A methionine on a short helix sits in the middle of the site that this nanobody covers on MGF 100-1R, a protein of African swine fever virus. A loop leads into the helix, and strands lie alongside it.

Target sequence: MVRLFHNPIKCLFYRGSRKTREKKLRKSLKKLNFYHPPGDCCQIYRLLENVPGGTYFITENMTNELIMIVKDSVDKKIKSVKLNFYGSYIKIHQHYYINIYMYLMRYTQIYKYPLICFNKYSYCNS

Starting nanobody: QVQLVETGGGSVQAGDSLTLSCAASERNVRIVFIGWYRQVPGKEREPVAALQTSSGEANYADSVEGRFTISRDNAKNTMYLRMSSLKPEDTAVYYCAALTGERYGLLLSYWGQGTQVTVSS

Structure prediction before any mutation:
């Protein structure tokens, strides 16, 4: 439902409500215990060399876009997805999720391996 | 492992209410998040409602906000989806799902078999 209507009251309320919800959702993701700011630790590959497959976390890229990082449990490669927002939804590729845990549910259903929450402080100090 | 069993589906008229139930078979597994999805034939499953078990925080799809309520009875290890003001577009197979085990490092999802909800105009 993106689009701009020419009704000023409805259009303004709709845009403000959607943008306000997106801002709130972004803020809530940054409060998760698996959110790690980009400047806190060693580079991603160094952090993830010794973690188990299925380890995941959220961070920001250089343009302040939220991304989710997963070490693939099958090939052990580092994978990432961009977390886009539309109102109260997280959009990943062409799919919409009402919170990040519903994406994690979908992820484990598709890829058939468990996920492991990353605690960067345990790995950054080694 | 964990089995999830949905009940409460059926056929109703537009404007009616239904409550879906989802019972978890295993009481010793830590459930972190509970969700309801729905699926129309030929389409992907879409999220409907989610509940974080520790905080009680709930989230809803825009299309059901204000009409559906997700809740949990901890004593019975059962999750509910109360659906009111049902519309024909709510017709779908409804699946419950649970995300388990976060405290000890492993997250896995478990899914129910689904229950049909049909809303006639």
């Amino acid at each position: 439902m993106v689009r701009l209507f020419h009704n000023p009251i409805k259009c303004l309320f709709y845009r403000g409500s959607r943008k306000t919800r997106e801002k709130k959702l972004r803020k809530s993701l940054k409060k998760l215990n698996f959110y790690h700011p980009p400047g806190d630790c060693c580079q991603i590959y160094r952090l993830l060399e010794n973690v188990p497959g299925g380890t995941y976390f959220i961070t920001e890229n250089m343009t302040n876009e939220l991304i989710m990082i997963v070490k693939d449990s099958v090939d052990k490669k580092i994978k990432s997805v961009k977390l886009n927002f539309y109102g109260s939804y997280i959009k990943i590729h062409q799919h919409y999720y009402i919170n990040i845990y519903m994406y994690l549910m979908r992820y484990t259903q598709i890829y058939k391996y468990p996920l492991i929450c990353f605690n960067k402080y345990s790995y950054c100090n080694s | 492992q964990v089995q999830l069993v949905e009940t409460g589906g059926g056929s109703v008229q537009a404007g009616d209410s239904l409550t879906l139930s989802c019972a978890a078979s295993e009481r010793n597994v830590r459930i972190v998040f509970i969700g309801w999805y729905r699926q129309v034939p030929g389409k992907e499953r879409e999220p409907v409602a989610a509940l974080q078990t520790s905080s009680g925080e709930a989230n809803y799809a825009d299309s059901v906000e204000g009409r559906f309520t997700i809740s949990r009875d901890n004593a019975k290890n059962t999750m509910y989806l109360r659906m009111s003001s049902l519309k024909p577009e709510d017709t779908a197979v409804y699946y419950c799902a649970a995300l388990t085990g976060e405290r000890y490092g492993l997250l896995l999802s478990y899914w129910g078999q689904g229950t049909q909800v049909t809303v006639s105009s």

Every structure and binding outcome here is a prediction, with no affinity measurement behind it. Numbering runs sequentially along each chain, rather than by an antibody scheme.

In the starting model, that methionine, target M105, meets the binder's F33, A97, L99, S109 and W111. CDR2 rests against the target's I98 and N99, while CDR3 reaches the strand at L115. Each round makes replacements in the binder and compares the result with the parent, the best design so far.

## Round 1: All three CDRs

Q: What does G35S+N59R+L108K do?

A: It is expected to hurt badly, and no reliable complex emerges. In the parent, G35 grazes target M102 and M105, N59 hydrogen-bonds to target N99, and L108 touches target P114. Crowding or added positive charge could be responsible, but the replacements cannot be separated.

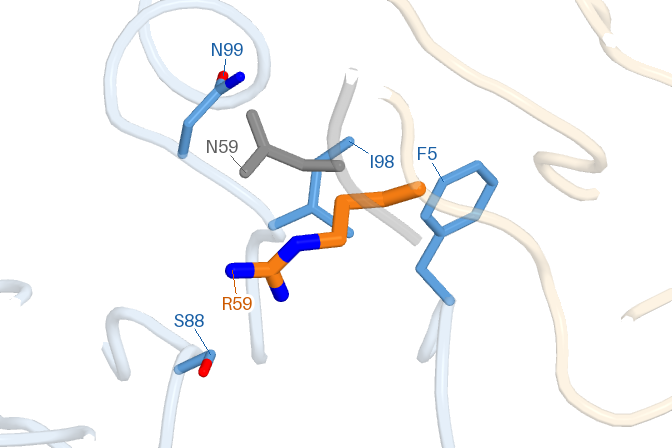
N59R is shown near target I98 and N99, with the old side chain gray, the new one orange and target residues blue. The close-ups each come from a single predicted structure, whose polar contacts are dashed; only those that persist from model to model count as bonds in the text.

## Round 2: The end of CDR3

Q: How does S109D fare?

A: It is expected to help, and becomes the parent. Serine hydrogen-bonds to target T108 and the backbone of M105, whereas aspartate only rests against M105. The binder's A50 and L107 pick up target N99 and L104, though other contacts disappear. The contacts do not readily explain the gain.

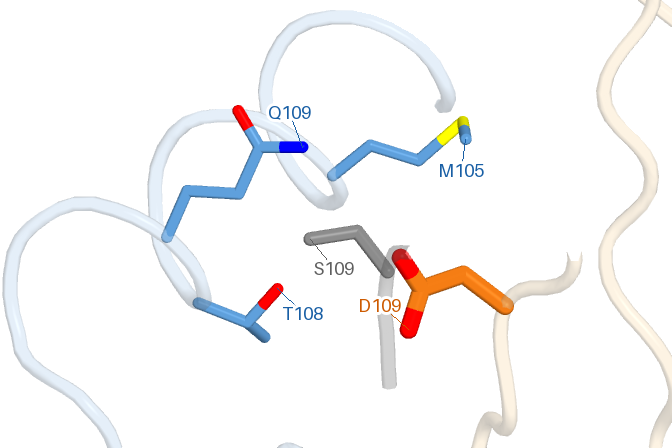
S109D is shown with target M105, T108 and Q109.

## Round 3: Beside the strand

Q: What about L107M?

A: This replacement is expected to hurt. Methionine keeps the backbone hydrogen bond to target L115 and the contact with Y56, but trades target L104 for Y101. Branched leucine may fit here better than a flexible chain. A new salt bridge from binder D62 to target R15 does not compensate.

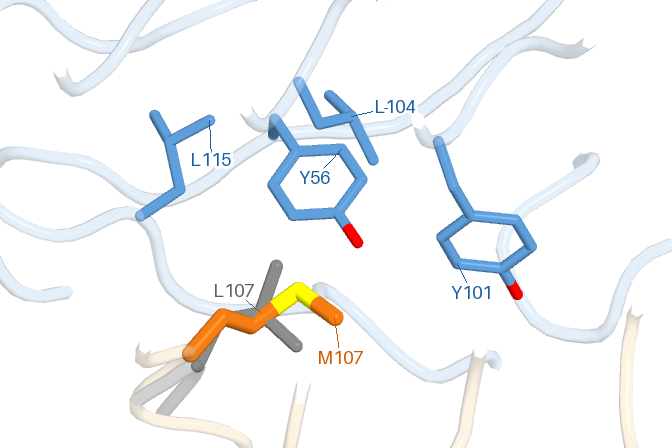
L107M is shown among target Y56, Y101, L104 and L115.

## Round 4: Three side chains reshaped

Q: How does F33I+N59Q+L107F compare?

A: Expect it to hurt a great deal: the model finds no convincing placement. The replacements remove the ring lying across target N99, Y101, M102 and M105, lengthen the amide that bonds to N99, and add bulk near target Y56. Any could contribute.

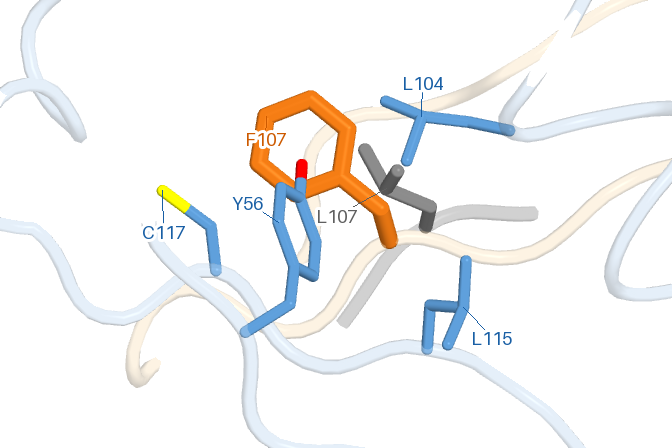
L107F is shown with target Y56, L104, L115 and C117.

## Round 5: Two glycines and a tyrosine

Q: What comes of G35A+Y104F+G105L?

A: The combination is expected to hurt severely, leaving the binding mode uncertain. In the parent, G35 skims target M102, Y104 skims target I116 and C117, and G105 bonds to C117 backbone to backbone. Replacing glycines may cost space or flexibility.

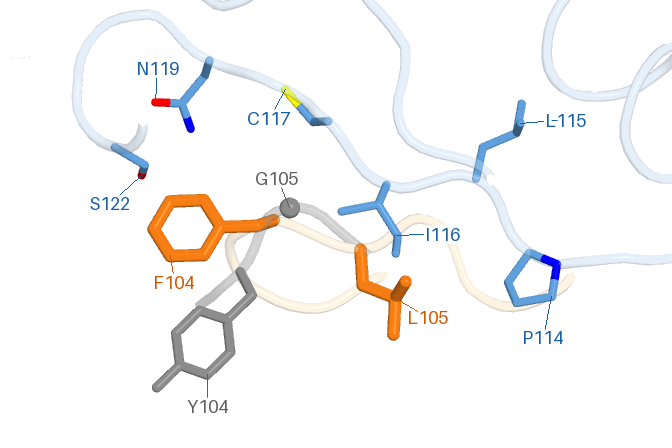
Y104F and G105L are shown near target I116 and C117.

## Round 6: An amide in CDR3

Q: What does L99N do?

A: It is expected to hurt sharply, with no dependable pose. Leucine lies against target Y101 and M105, a greasy surface where a polar amide probably pays for shedding water and gets little back.

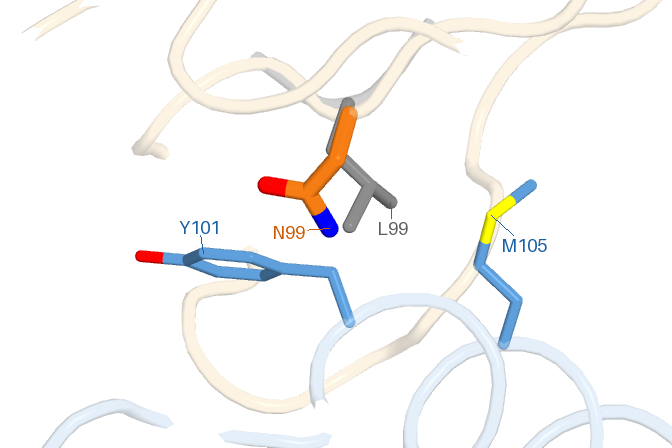
L99N is laid onto the parent's pose beside target Y101 and M105.

## Round 7: Alanine in CDR3

Q: And L106A?

A: This one is expected to help, so it joins S109D in the parent. Alanine still touches target P114, suggesting that leucine's extra carbons are unnecessary. Binder G105 loses its backbone bond to target C117, so the gain has no obvious source in the contacts.

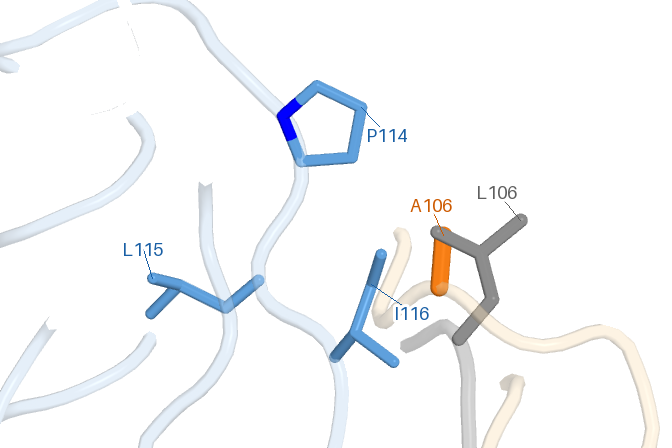
L106A is shown with target P114, L115 and I116.

## Round 8: A ring in CDR3

Q: How does L99Y fare?

A: It is expected to hurt heavily, and the complex cannot be placed with confidence. Tyrosine may be too bulky for the space leucine occupies against target Y101 and M105.

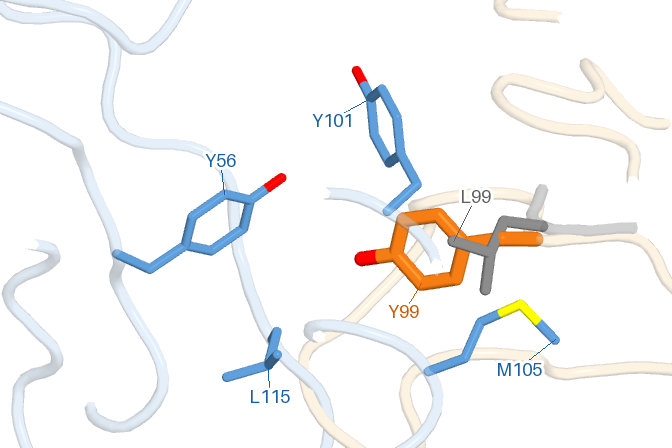
L99Y is laid onto the parent's pose near target Y56, Y101, M105 and L115.

## Round 9: The base of CDR3

Q: What happens with A97V?

A: On this parent it is expected to hurt considerably. Alanine only brushes target M105, while valine presses against it. Binder Y37 also gains contact with M105, but W111 loses it. Perhaps the surrounding side chains leave too little room.

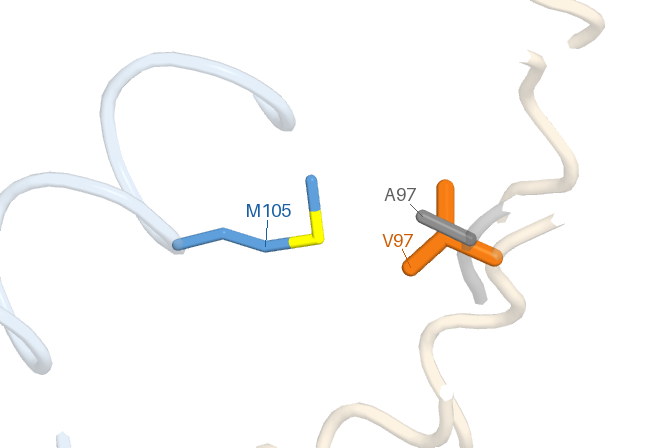
A97V is shown beside target M105.

## Round 10: An amide in CDR1

Q: What does F33N do?

A: Alone, it is expected to hurt. Asparagine keeps target Y101 and hydrogen-bonds to target N99, but gives up the ring's contacts with M102 and M105. Binder N59 also loses its bond to N99, so the new bond may merely displace an old one.

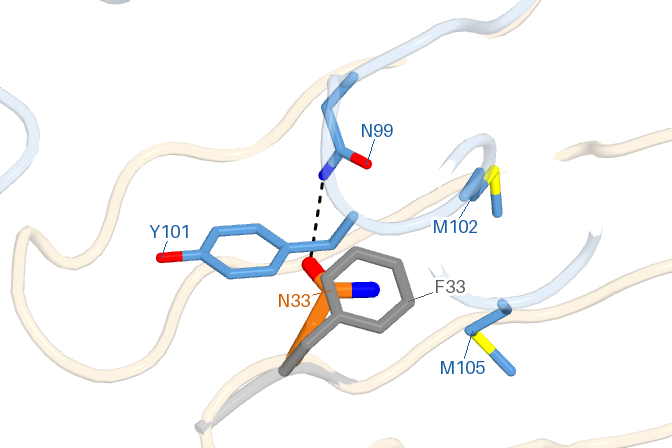
F33N is shown with target N99, Y101, M102 and M105.

## Round 11: CDR1 and CDR3 together

Q: How about F33L+G105R+D109T?

A: The trio is expected to hurt substantially. L33 keeps target Y101 and M105 but loses N99 and M102. R105 meets target I116 and restores the backbone bond to C117, while T109 bonds to target T108. Binder W111 leaves M105, as in round 9, which may matter, although no single cause is isolated.

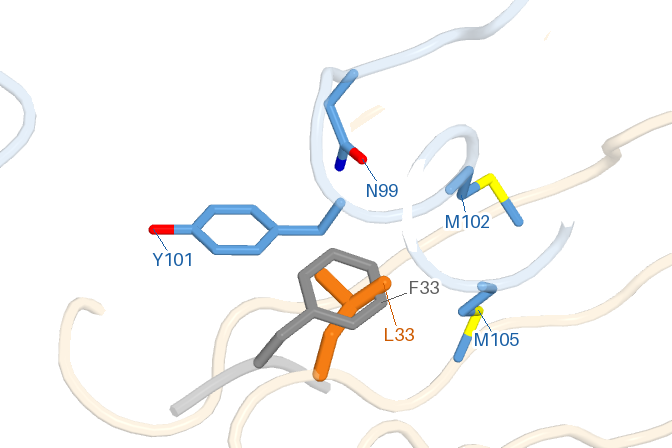
F33L is shown with target N99, Y101, M102 and M105.

## Round 12: A glutamine in CDR2

Q: What is the effect of Q52I?

A: It is expected to hurt greatly, and no trustworthy complex results. Glutamine lies against target Y101. Isoleucine is greasier, but it branches near the backbone and may be the wrong shape.

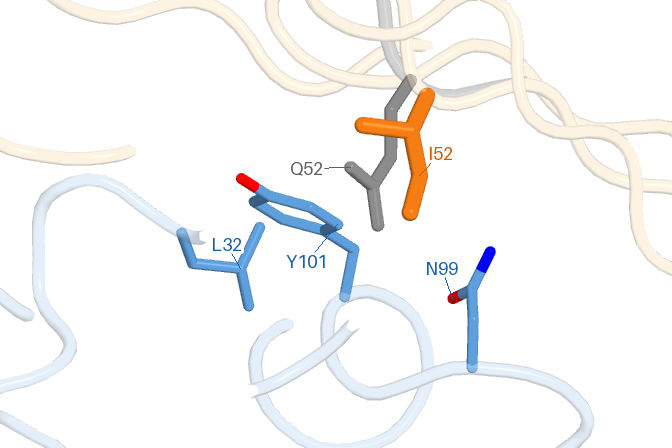
Q52I is shown near target L32, N99 and Y101.

## Round 13: Proline and charge

Q: How does A50P+N59R+D109E compare?

A: Expect these to hurt badly, with the pose unresolved. Parent A50 and N59 both meet target I98 and N99, and D109 touches target M105. Proline could distort the binder's strand, and arginine might overfill its spot, but neither is tested alone.

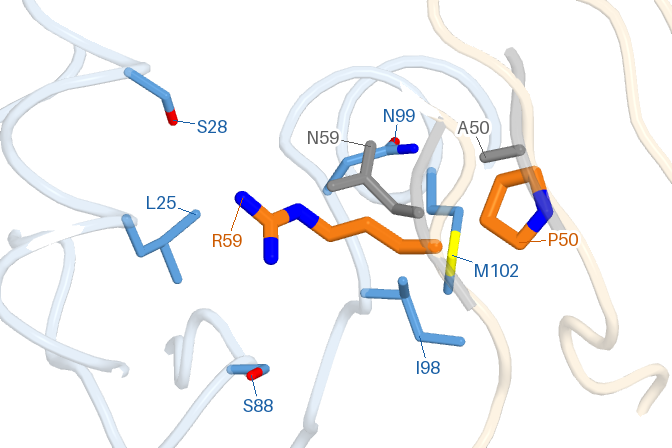
A50P and N59R are shown near target I98, N99 and M102.

## Round 14: Serine, leucine and asparagine

Q: What does A50S+G105L+D109N do?

A: This set is expected to hurt severely, yielding no credible pose. It puts a hydroxyl near target I98, adds bulk where glycine skims target L115 and I116, and removes a charge beside target M105. The blame cannot be apportioned.

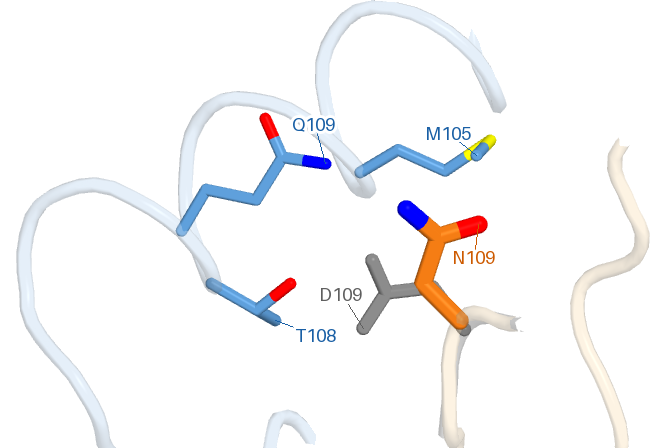
D109N is laid onto the parent's pose beside target M105, T108 and Q109.

## Round 15: Around the helix

Q: What comes of F33N+A97V+D109S?

A: Together they are expected to help, and all three enter the parent. N33 lies against target Y101 and M105, and V97 closes on M105. S109 regains its hydrogen bonds to target M105 and T108, as does binder Y37 to the backbone of target M102.

F33N and A97V each hurt alone, and serine lost to aspartate earlier. Perhaps shrinking one neighbor of M105 makes room to enlarge another, but the result belongs to the combination.

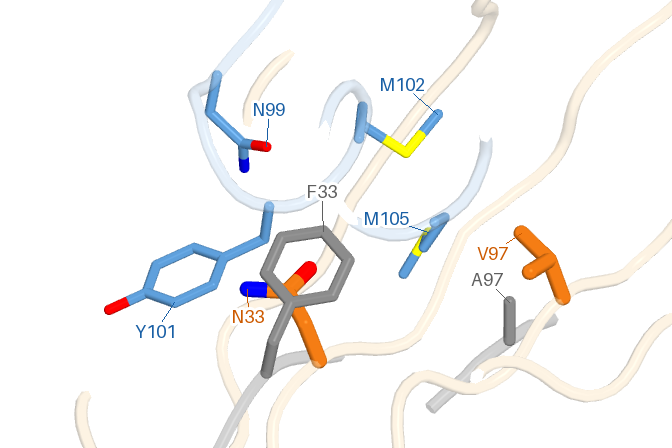
F33N and A97V are shown with target N99, Y101, M102 and M105.

## Round 16: A hydroxyl in CDR3

Q: What about S109A?

A: It is expected to hurt a lot. Alanine still touches target M105, but the hydrogen bonds to M105 and T108 vanish. Since aspartate did well without them on an earlier parent, the position may favor polarity more than any particular bond.

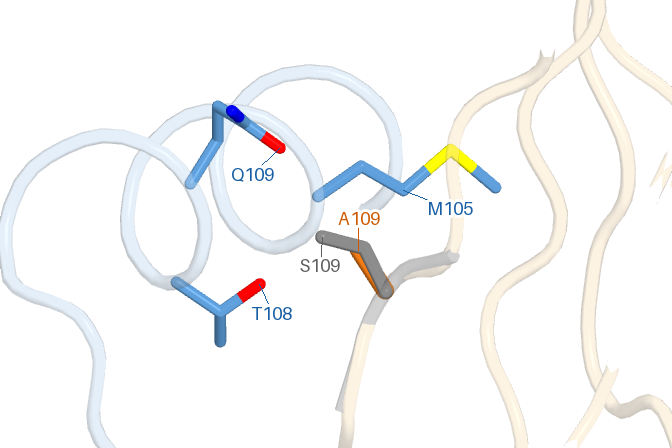
S109A is shown with target M105, T108 and Q109.

## Round 17: Glycine in CDR3

Q: How does L99G fare?

A: It is expected to help, and is carried forward. Leucine contacts target Y101, L104 and M105, whereas glycine only grazes M105, and binder L107 now reaches L104. Unlike asparagine or tyrosine, glycine brings no polar group or bulk, and may let the loop settle. Those replacements were made on different parents, however.

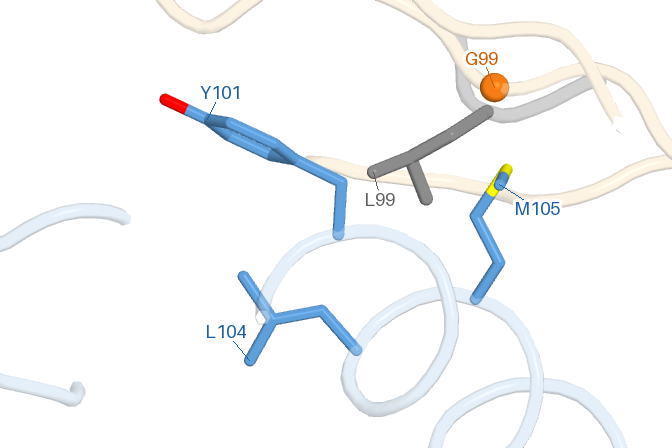
L99G is shown with target Y101, L104 and M105.

## Round 18: Histidine, proline and lysine

Q: What does N59H+V97P+L107K do?

A: It is expected to hurt heavily, and the model offers no firm placement. The replacements alter the partner of target N99, constrain the backbone beside target M105, and put a charge against target L104 and L115. Each is a plausible liability.

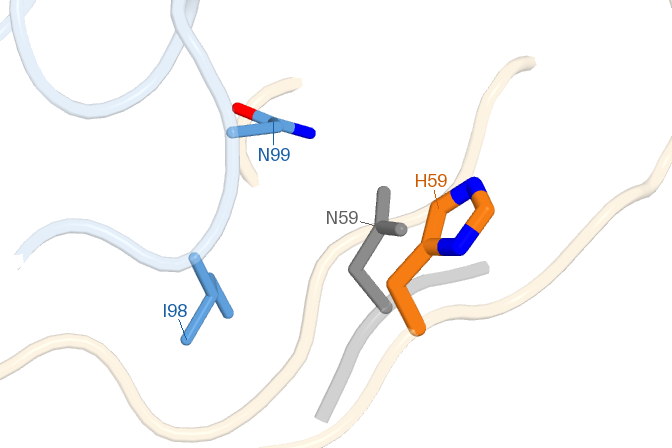
N59H is laid onto the parent's pose beside target I98 and N99.

## What this target wants

The best design comes from round 17 and carries F33N+A97V+L99G+L106A, with serine back at position 109. It is predicted to bind far better than the start, with a confidently modelled interface.

Final nanobody: QVQLVETGGGSVQAGDSLTLSCAASERNVRIVNIGWYRQVPGKEREPVAALQTSSGEANYADSVEGRFTISRDNAKNTMYLRMSSLKPEDTAVYYCVAGTGERYGALLSYWGQGTQVTVSS

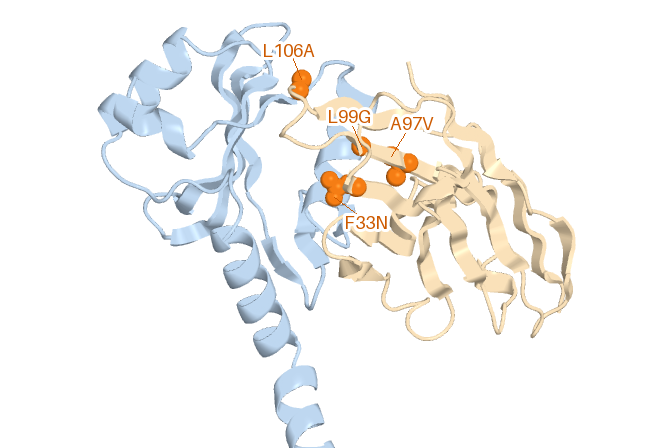
The final complex shows the target in pale blue, the binder in pale orange and the side chains that differ from the start as orange spheres.

The predictions favor a close but uncrowded fit around target M105. Binder N33 and V97 provide it alongside S109, whose hydroxyl bonds to the helix. Treat these as a set, since neither N33 nor V97 helps alone. Position 109 appears to want a small polar residue, serine or aspartate depending on its neighbors.

In CDR2, the models favor keeping A50 against target I98, Q52 against target Y101, and N59 bonded to target N99. Every variant changing them fares much worse, though only Q52I is tested alone. Framework residues contribute too: Y37 bonds to target M102, D62 to target Y89, and W111 rests on target R106 and Q109.

In CDR3, the predictions favor glycine at 99, alanine at 106 beside target P114, and leucine at 107, which covers target L104 and pairs its backbone with L115. They argue against asparagine or tyrosine at 99, methionine at 107, alanine at 109 and isoleucine at 52. Extra contacts alone are a poor guide here, since removing side-chain bulk can improve predicted binding.